# Side-chain swaps in a minibinder against pyrroline-5-carboxylate reductase 3

The target was pyrroline-5-carboxylate reductase 3 from Percomorphaceae.

Target sequence: MNLDAQQRIGFIGAGNMAFGIAKGMLSGNVLPANIKVSAPSSMNLGRFQELGISVTHSNTEVVCGSDVVFVAVKPHMIPRVLIEVSQHITKKQIIVSVAAGVTLAMLEELLPENSIVIRLMPNLPCLVQEGALLFALGTNAKGADGALLLSLLHCCGLVEEVPETWIDVHTGLSGSGVAFGAGKLLRDSGKHPAQLRAEVCTPGGTTIYGLHTLEQGGVRASVMSAVESATQRARDLGKK

Starting minibinder: SREVRILRFMIEEHIINVKFILRFGIDTGMSREELEEMLKRLKELLSEVEDDMSPEEIAEIIEKLMKILSN

The two are predicted to dock like this:
Amino acid sequence: MNLDAQQRIGFIGAGNMAFGIAKGMLSGNVLPANIKVSAPSSMNLGRFQELGISVTHSNTEVVCGSDVVFVAVKPHMIPRVLIEVSQHITKKQIIVSVAAGVTLAMLEELLPENSIVIRLMPNLPCLVQEGALLFALGTNAKGADGALLLSLLHCCGLVEEVPETWIDVHTGLSGSGVAFGAGKLLRDSGKHPAQLRAEVCTPGGTTIYGLHTLEQGGVRASVMSAVESATQRARDLGKK
Amino acid sequence: SREVRILRFMIEEHIINVKFILRFGIDTGMSREELEEMLKRLKELLSEVEDDMSPEEIAEIIEKLMKILSN
């Protein structure tokens, strides 16, 4: 029996990505009774309750009752949420952010000095448990923390631990393609792909293409940084 | 190497994303034919990745990946 079956899991945020990840965990070894989800309104909580998952409007309740806390709010809400719960976070929780574009440095700045933080980058197919998830360990996260996260997420899709620079490279590559712009919008909106398609085609749809254009400016620099890191590692190994 | 494993994972993730777009008919501004060609090129690129690649070879694959995703 995996030890992860005994973990208390929290979600701050009840959007489609939180739901997809939670369903993936239930397909694995995590029991519904060990998951708690918070959101500011009841709008998205019903589907969690149907799976036997406890729900609340209190982010503090989620943090205090959990060993692993997924922060699944929109990126712009991260500072408010983390400041709200910061005094309740200790070395006993692993904080896992799925917020797009929010770095480990940003997360750690908002949390107590010794907080255990992991940056997770899921993709849209996680909504149907066929995803690919990259994660990077923060300053205080150890190999065992990553191994636990991997075991919790193995039924959500393919999971790989990477240096944070590779998450940044992948974000840049995703932003260069229209497909990834649409994927980011779906994760943030909480809407089914068909509904989102209709919204992108409206007169206001240029926002997605504008986001894509802004991200393209950084892709070459991010790729070169990843190549430099790989090159330096090869040189270090070759010195033997 | 770990770098090659990560490179494979990234290419596989783009394949997964394109398959998802095709499956659900997500309007990306690309035609179905363009997406299917992208998928074909991504699969071909994945087959070029070898376990023992130099940093220069890894960079070449990344550059090809950028070209596939940009066009």

All structures and binding effects described here were predicted by computation, and none was measured in an experiment.

## F9H and E13D

The first mutant combined F9H and E13D in binder helix 1 and was predicted to bind far more weakly. In the starting design, F9 lay against target strand residues A132 to L134 and L158 to E160, while E13 touched target N123 and A132 and hydrogen-bonded to H170. The mutant could not be placed reliably. A smaller, more polar ring probably suited that largely hydrophobic patch poorly, though the swaps were not separated. The starting design remained the template.

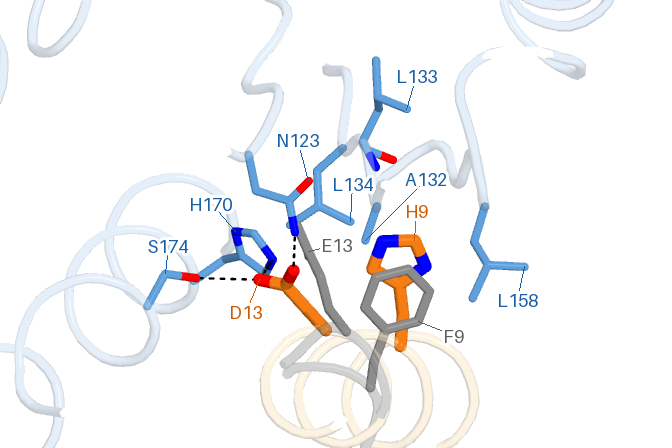
F9H and E13D near target L134, L158 and H170, with old side chains in gray, new ones in orange and target residues in blue. These views use one predicted model apiece and draw its polar contacts as dashes; the discussion ignores those that don't recur across predictions.

## A59Y

A59Y, in helix 3, was expected to hurt binding. The alanine had no consistent contact with the target, and the tyrosine mutant gave no dependable binding geometry. There may have been too little room for a large ring, but the contacts did not establish a cause. The swap was dropped.

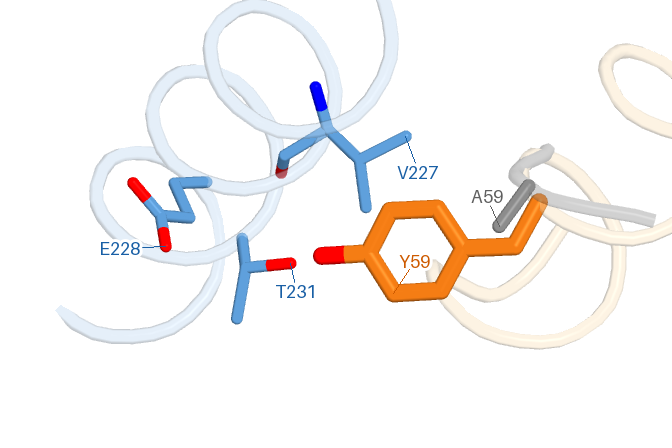
A59Y laid onto the earlier design's pose, beside target V227, E228 and T231.

## N17K

With N17K in helix 1, predicted affinity fell sharply. Binder N17 had hydrogen-bonded to target N123, and with lysine there the binder's placement became uncertain. A long, positively charged side chain probably could not fit where a compact amide had. The template kept N17.

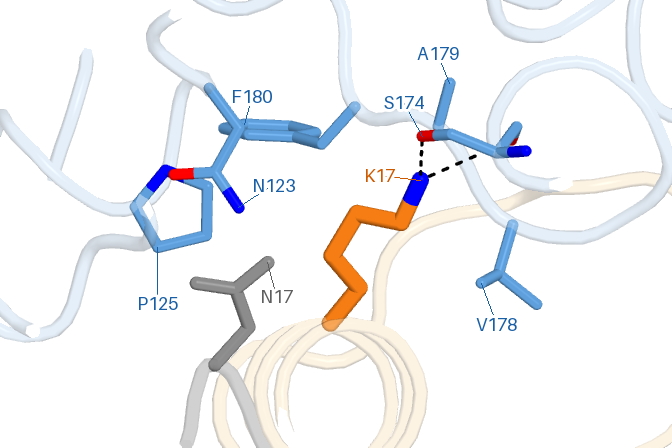
N17K among target N123, P125, S174 and V178.

## E13A

The helix 1 swap E13A was predicted to stabilize the complex greatly. The glutamate had pressed against target N123, A132 and H170, hydrogen-bonding to the last, whereas alanine only grazed them. Elsewhere, binder H14 gained a hydrogen bond to target H170, and binder L65 met target L173.

Burying a carboxylate strips away its water, and the hydrogen bond may not have repaid that cost. The smaller residue may also have let the helix settle more comfortably. This mutant became the template.

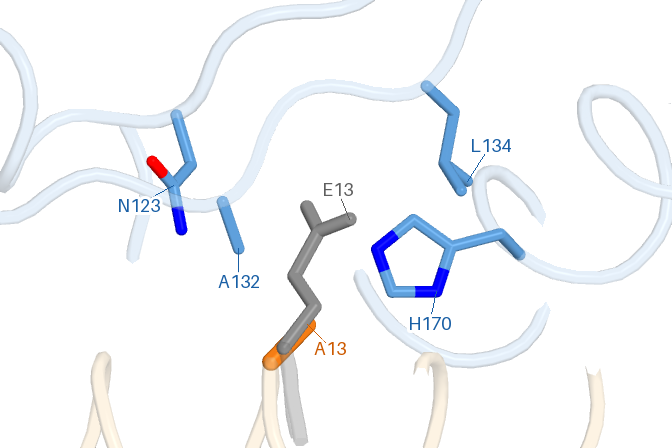
E13A facing target N123, A132, L134 and H170.

## I26V and T28V

Together, the loop swaps I26V and T28V left predicted affinity about the same. Neither residue at binder position 26 engaged the target consistently. T28 had brushed target V178, while V28 rested against A179. Binder E3 also picked up contact with target W166, but the bond from binder H14 to target H170 disappeared. These changes either cancelled out or mattered little, and neither swap was kept.

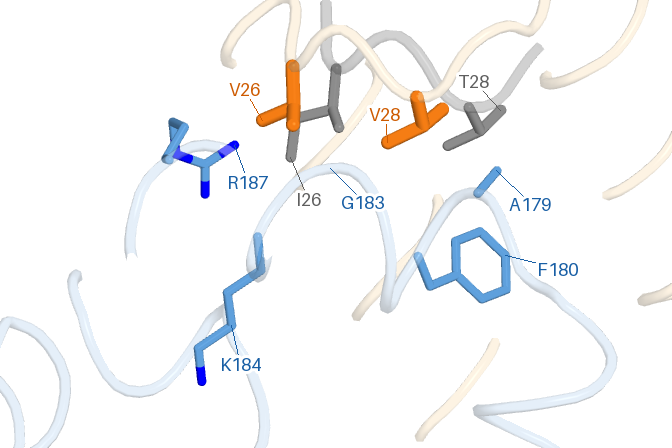
T28V and I26V with target A179, F180 and G183.

## M10I and M66L

A mutant carrying M10I in helix 1 and M66L in helix 3 was predicted to bind more tightly. I10 preserved methionine's contacts with target W166 and H170, and L66 held on to target L173 while giving up V219. Binder E3 gained contact with W166. Binder H14 lost its hydrogen bond to H170, so that bond appeared dispensable.

Branched side chains have less flexibility to lose on binding than methionine, which might explain the gain, although neither swap could be credited alone. Both went into the template.

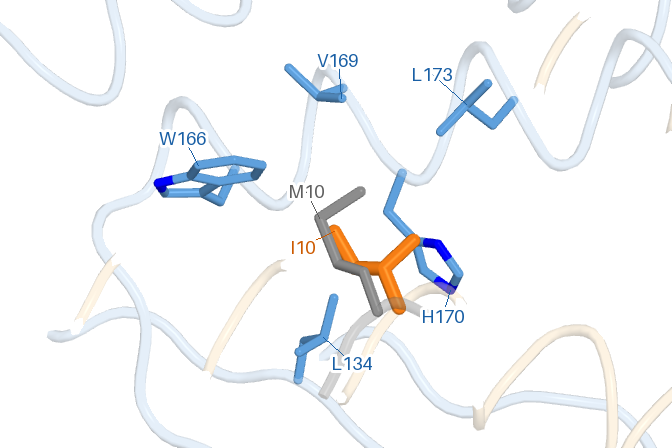
M10I beside target W166, H170 and L173.

## F24E and A59D

Pairing F24E in helix 1 with A59D in helix 3 was expected to give a weaker binder. F24 had covered target V128, and glutamate made no lasting contact in its place. D59 reached target R220, which also formed a salt bridge with binder E3. The lost hydrophobic contact plausibly outweighed these additions, but D59 could have carried its own cost, since tyrosine there had also been unfavorable. The template stayed as it was.

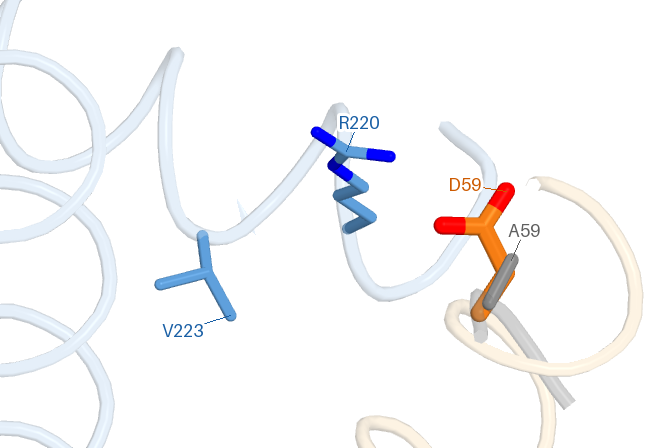
A59D near target R220 and V223.

## E3D and I21Y

Predicted affinity rose with E3D and I21Y, both in helix 1. E3 had simply leaned on target W166, whereas the shorter D3 also hydrogen-bonded to it, a pairing that suits a carboxylate and an indole NH. Binder position 21 stayed peripheral, trading light contact with target A179 and F180 for light contact with L124 and V178.

The binder shifted, and its N17 regained the hydrogen bond to target N123 seen in the starting design. D3 offered the more obvious explanation, but either swap could have driven the movement. Both were carried forward.

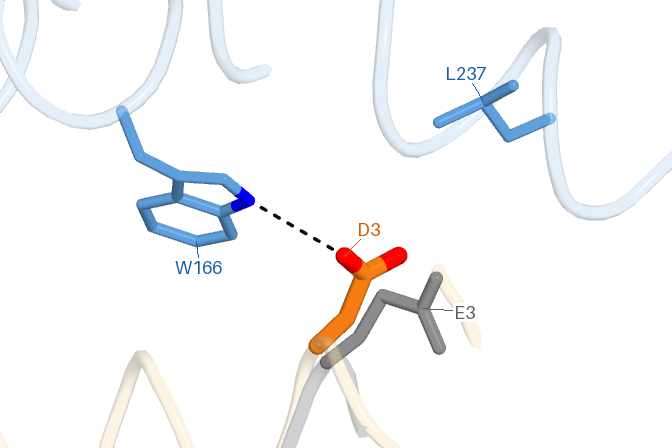
E3D with target W166 and L237, the old binder laid onto the new pose.

## E12K and A13E

E12K and A13E, neighbors in helix 1, were predicted to destabilize the complex severely. K12 lost the faint contact E12 had made with target L158. The restored E13 again sat against target N123 and A132 and hydrogen-bonded to H170, and the binder moved. Given the earlier benefit of E13A alone, glutamate at 13 was the likelier culprit, hydrogen bond notwithstanding, though K12 may have contributed. Both swaps were discarded.

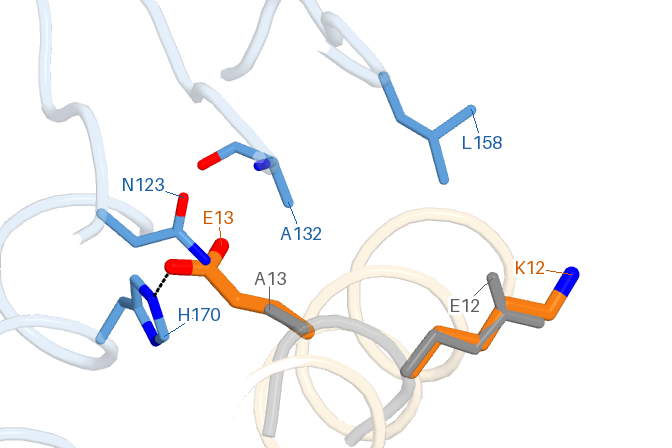
A13E and E12K with target N123, A132, L158 and H170.

## F9Y and L66I

The mutant with F9Y in helix 1 and L66I in helix 3 was expected to be a much weaker binder. Y9 stayed on the target's strands and hydrogen-bonded to the backbone of L133 and L158, while I66 touched target L173 as leucine had. However, the binder shifted and lost its hydrogen bonds from R2 to the target E161 backbone and from D3 to target W166.

Accommodating the hydroxyl may have displaced helix 1, although isoleucine's different branching could also have played a part. The template retained F9 and L66.

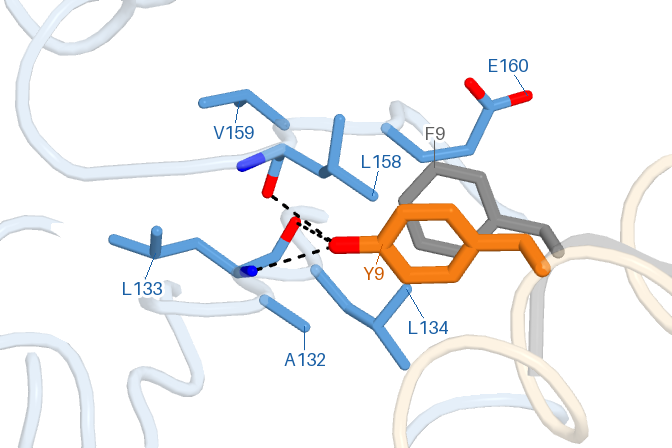
F9Y against target A132 to L134 and L158 to E160.

## I6F

I6F in helix 1 made no appreciable difference to predicted binding. Phenylalanine kept isoleucine's contacts with target V162 and W166 and extended to E160 and P163. As the binder repositioned, its L7 reached W166, but its R2 lost the backbone hydrogen bond to target E161. The site seemed to tolerate a larger hydrophobic group without rewarding it, and I6 stayed.

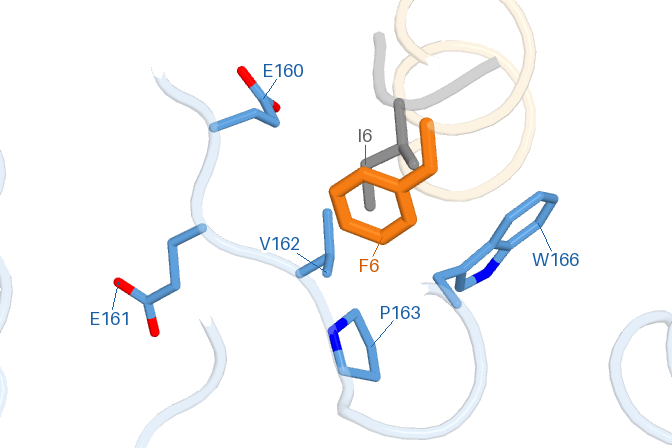
I6F beside target E160, V162, P163 and W166.

## F9L

On its own, F9L in helix 1 was expected to hurt badly. Leucine still reached target L134, L158 and E160, but it lost A132, L133 and V159, and the binder shifted. Hydrophobicity alone was apparently insufficient: this patch seemed to need the broad, flat phenyl ring to cover both strands. The swap was rejected.

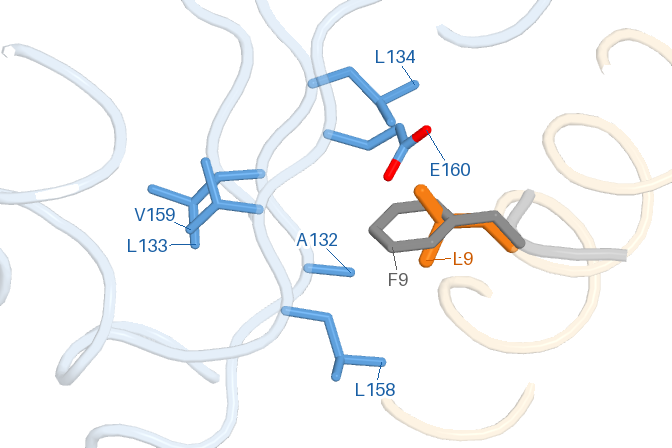
F9L with target A132, L133, L134, L158, V159 and E160.

## I10Y and L35F

Predicted affinity dropped steeply when I10Y in helix 1 was combined with L35F in helix 2. I10 had nestled against target W166 and H170, while L35 had no regular partner on the target. No trustworthy complex emerged for the mutant. Tyrosine may have overfilled the interface, or phenylalanine may have disturbed the binder's own fold. Neither entered the template.

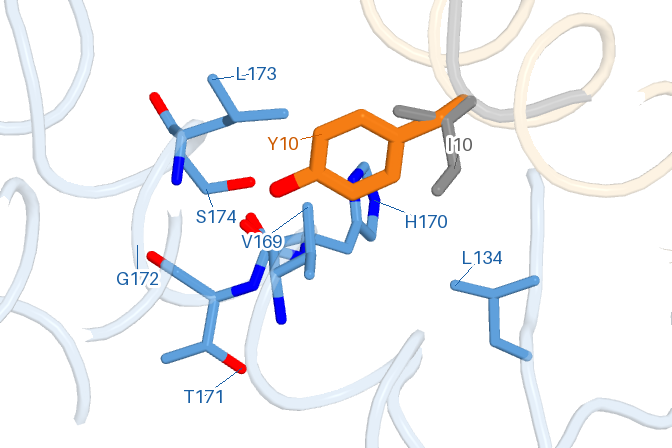
I10Y laid onto the earlier design's pose, near target L134, V169, H170 and L173.

## I26V

Tested alone, the loop swap I26V was predicted to be essentially neutral. Neither isoleucine nor valine made persistent contact with the target, so trimming a carbon here presumably went unnoticed at the interface. The template kept I26.

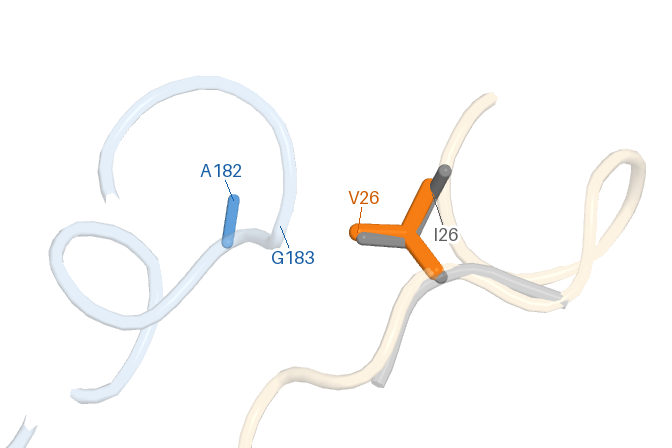
I26V near target A182 and G183, the old binder laid onto the new pose.

## I16K and L69Q

With I16K in helix 1 and L69Q in helix 3, the mutant was predicted to bind more weakly. I16 had rested on target P125. Lysine instead touched target L158 and formed a salt bridge with E130, but binder R23 lost its own bridge to E130, so one ion pair merely replaced another.

Meanwhile, L69's firm contact with target L173 gave way to Q69 skimming L173 and S176 to V178. Losing hydrophobic contact at either site could have explained the decline, and both swaps were left behind.

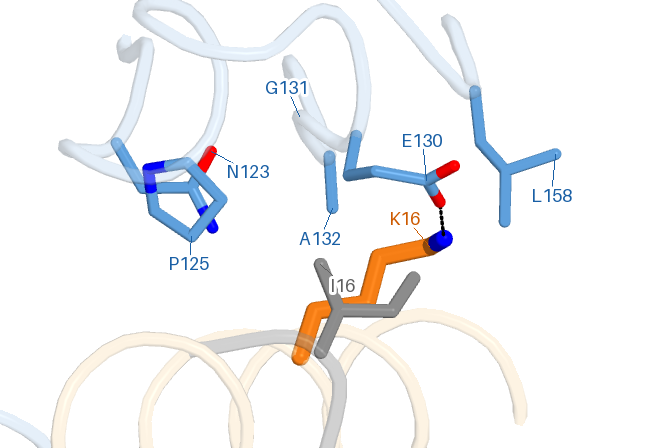
I16K among target P125, E130 and L158.

## N17D and T28V

Predicted affinity held roughly steady with N17D in helix 1 and T28V in the loop. Although the binder shifted, D17 preserved the hydrogen bond to target N123. Binder position 28 exchanged a glancing contact with target V178 for equally light ones with F180 and G181. Set beside N17K, this suggested that a short hydrogen-bonding side chain suited position 17, whether neutral or acidic. The template was unchanged.

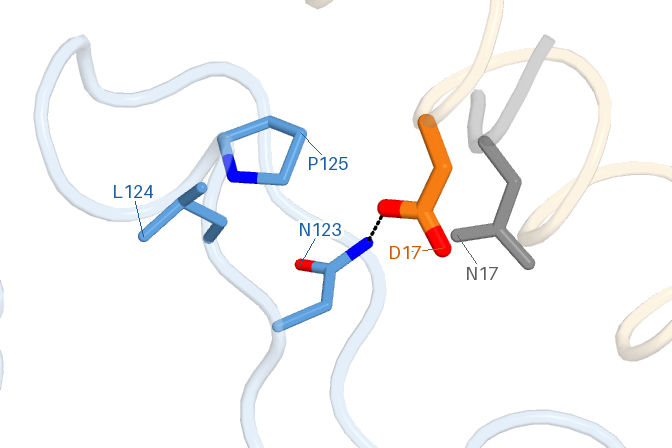
N17D next to target N123, L124 and P125.

## I10V and I58A

I10V in helix 1 plus I58A in helix 3 was predicted to weaken binding greatly. V10 kept target W166 but no longer reached H170, and A58 lost I58's slight contact with W166. The binder moved, and its D3 came away from W166, losing the hydrogen bond too. The smaller side chains probably left this region underfilled, though their separate shares were unknown. Neither was adopted.

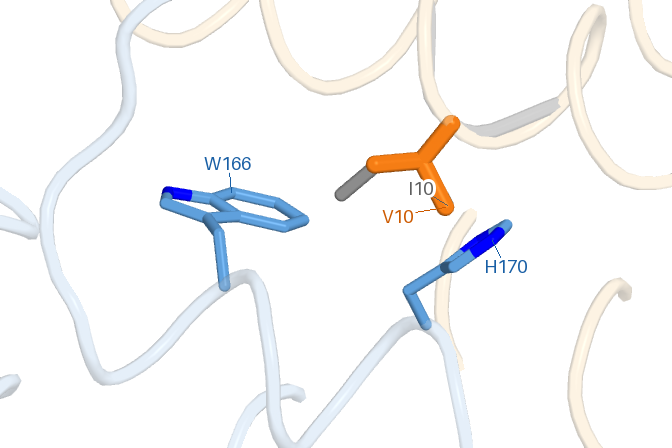
I10V with target W166 and H170, the old binder laid onto the new pose.

## The resulting design

The best design overall carried E3D, M10I, E13A, I21Y and M66L, and it was predicted, with a confidently modelled interface, to bind far more tightly than the starting minibinder.

Final sequence: SRDVRILRFIIEAHIINVKFYLRFGIDTGMSREELEEMLKRLKELLSEVEDDMSPEEIAEIIEKLLKILSN

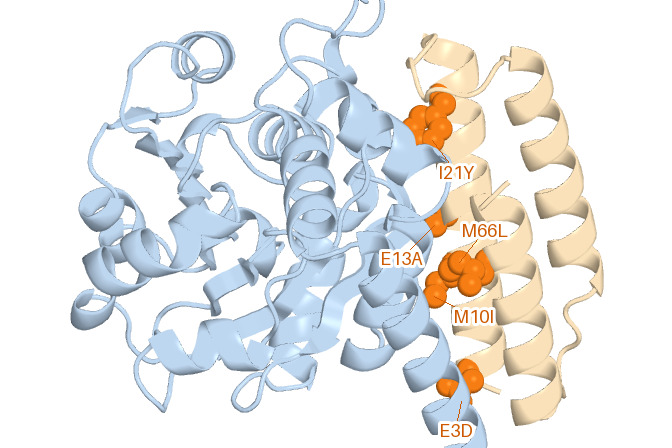
The final complex, with the target in pale blue, the binder in pale orange and side chains that differ from the start as orange spheres.

## What this target wanted from a binder

The predictions favored a closely fitted, mostly hydrophobic face on helix 1. The clearest preferences were phenylalanine at binder position 9, spanning the target strands around L134 and L158, and a small alanine at 13, opposite target N123, A132 and H170. Position 17 did best with asparagine or aspartate bonded to N123, and position 6 accepted isoleucine or phenylalanine against target V162 and W166.

Paired swaps gave less direct support for a medium-sized hydrophobic residue at binder position 10, for D3 bonded to target W166, and for nonpolar I16 and F24 over target P125 and V128, a surface that binder F20 also covered. In the final model, binder L65, L66 and L69 gathered around target L173, and binder R5 and R23 formed salt bridges with target E160 and E130, respectively.

The predictions argued against leucine at binder position 9, glutamate at 13 and lysine at 17. More tentatively, they disfavored polar rings at 9, valine or tyrosine at 10, and polar replacements for hydrophobic contacts. The loop swaps at 26 and 28 offered little, and an added hydrogen bond or salt bridge was no assurance of tighter predicted binding when it came at the expense of the existing fit.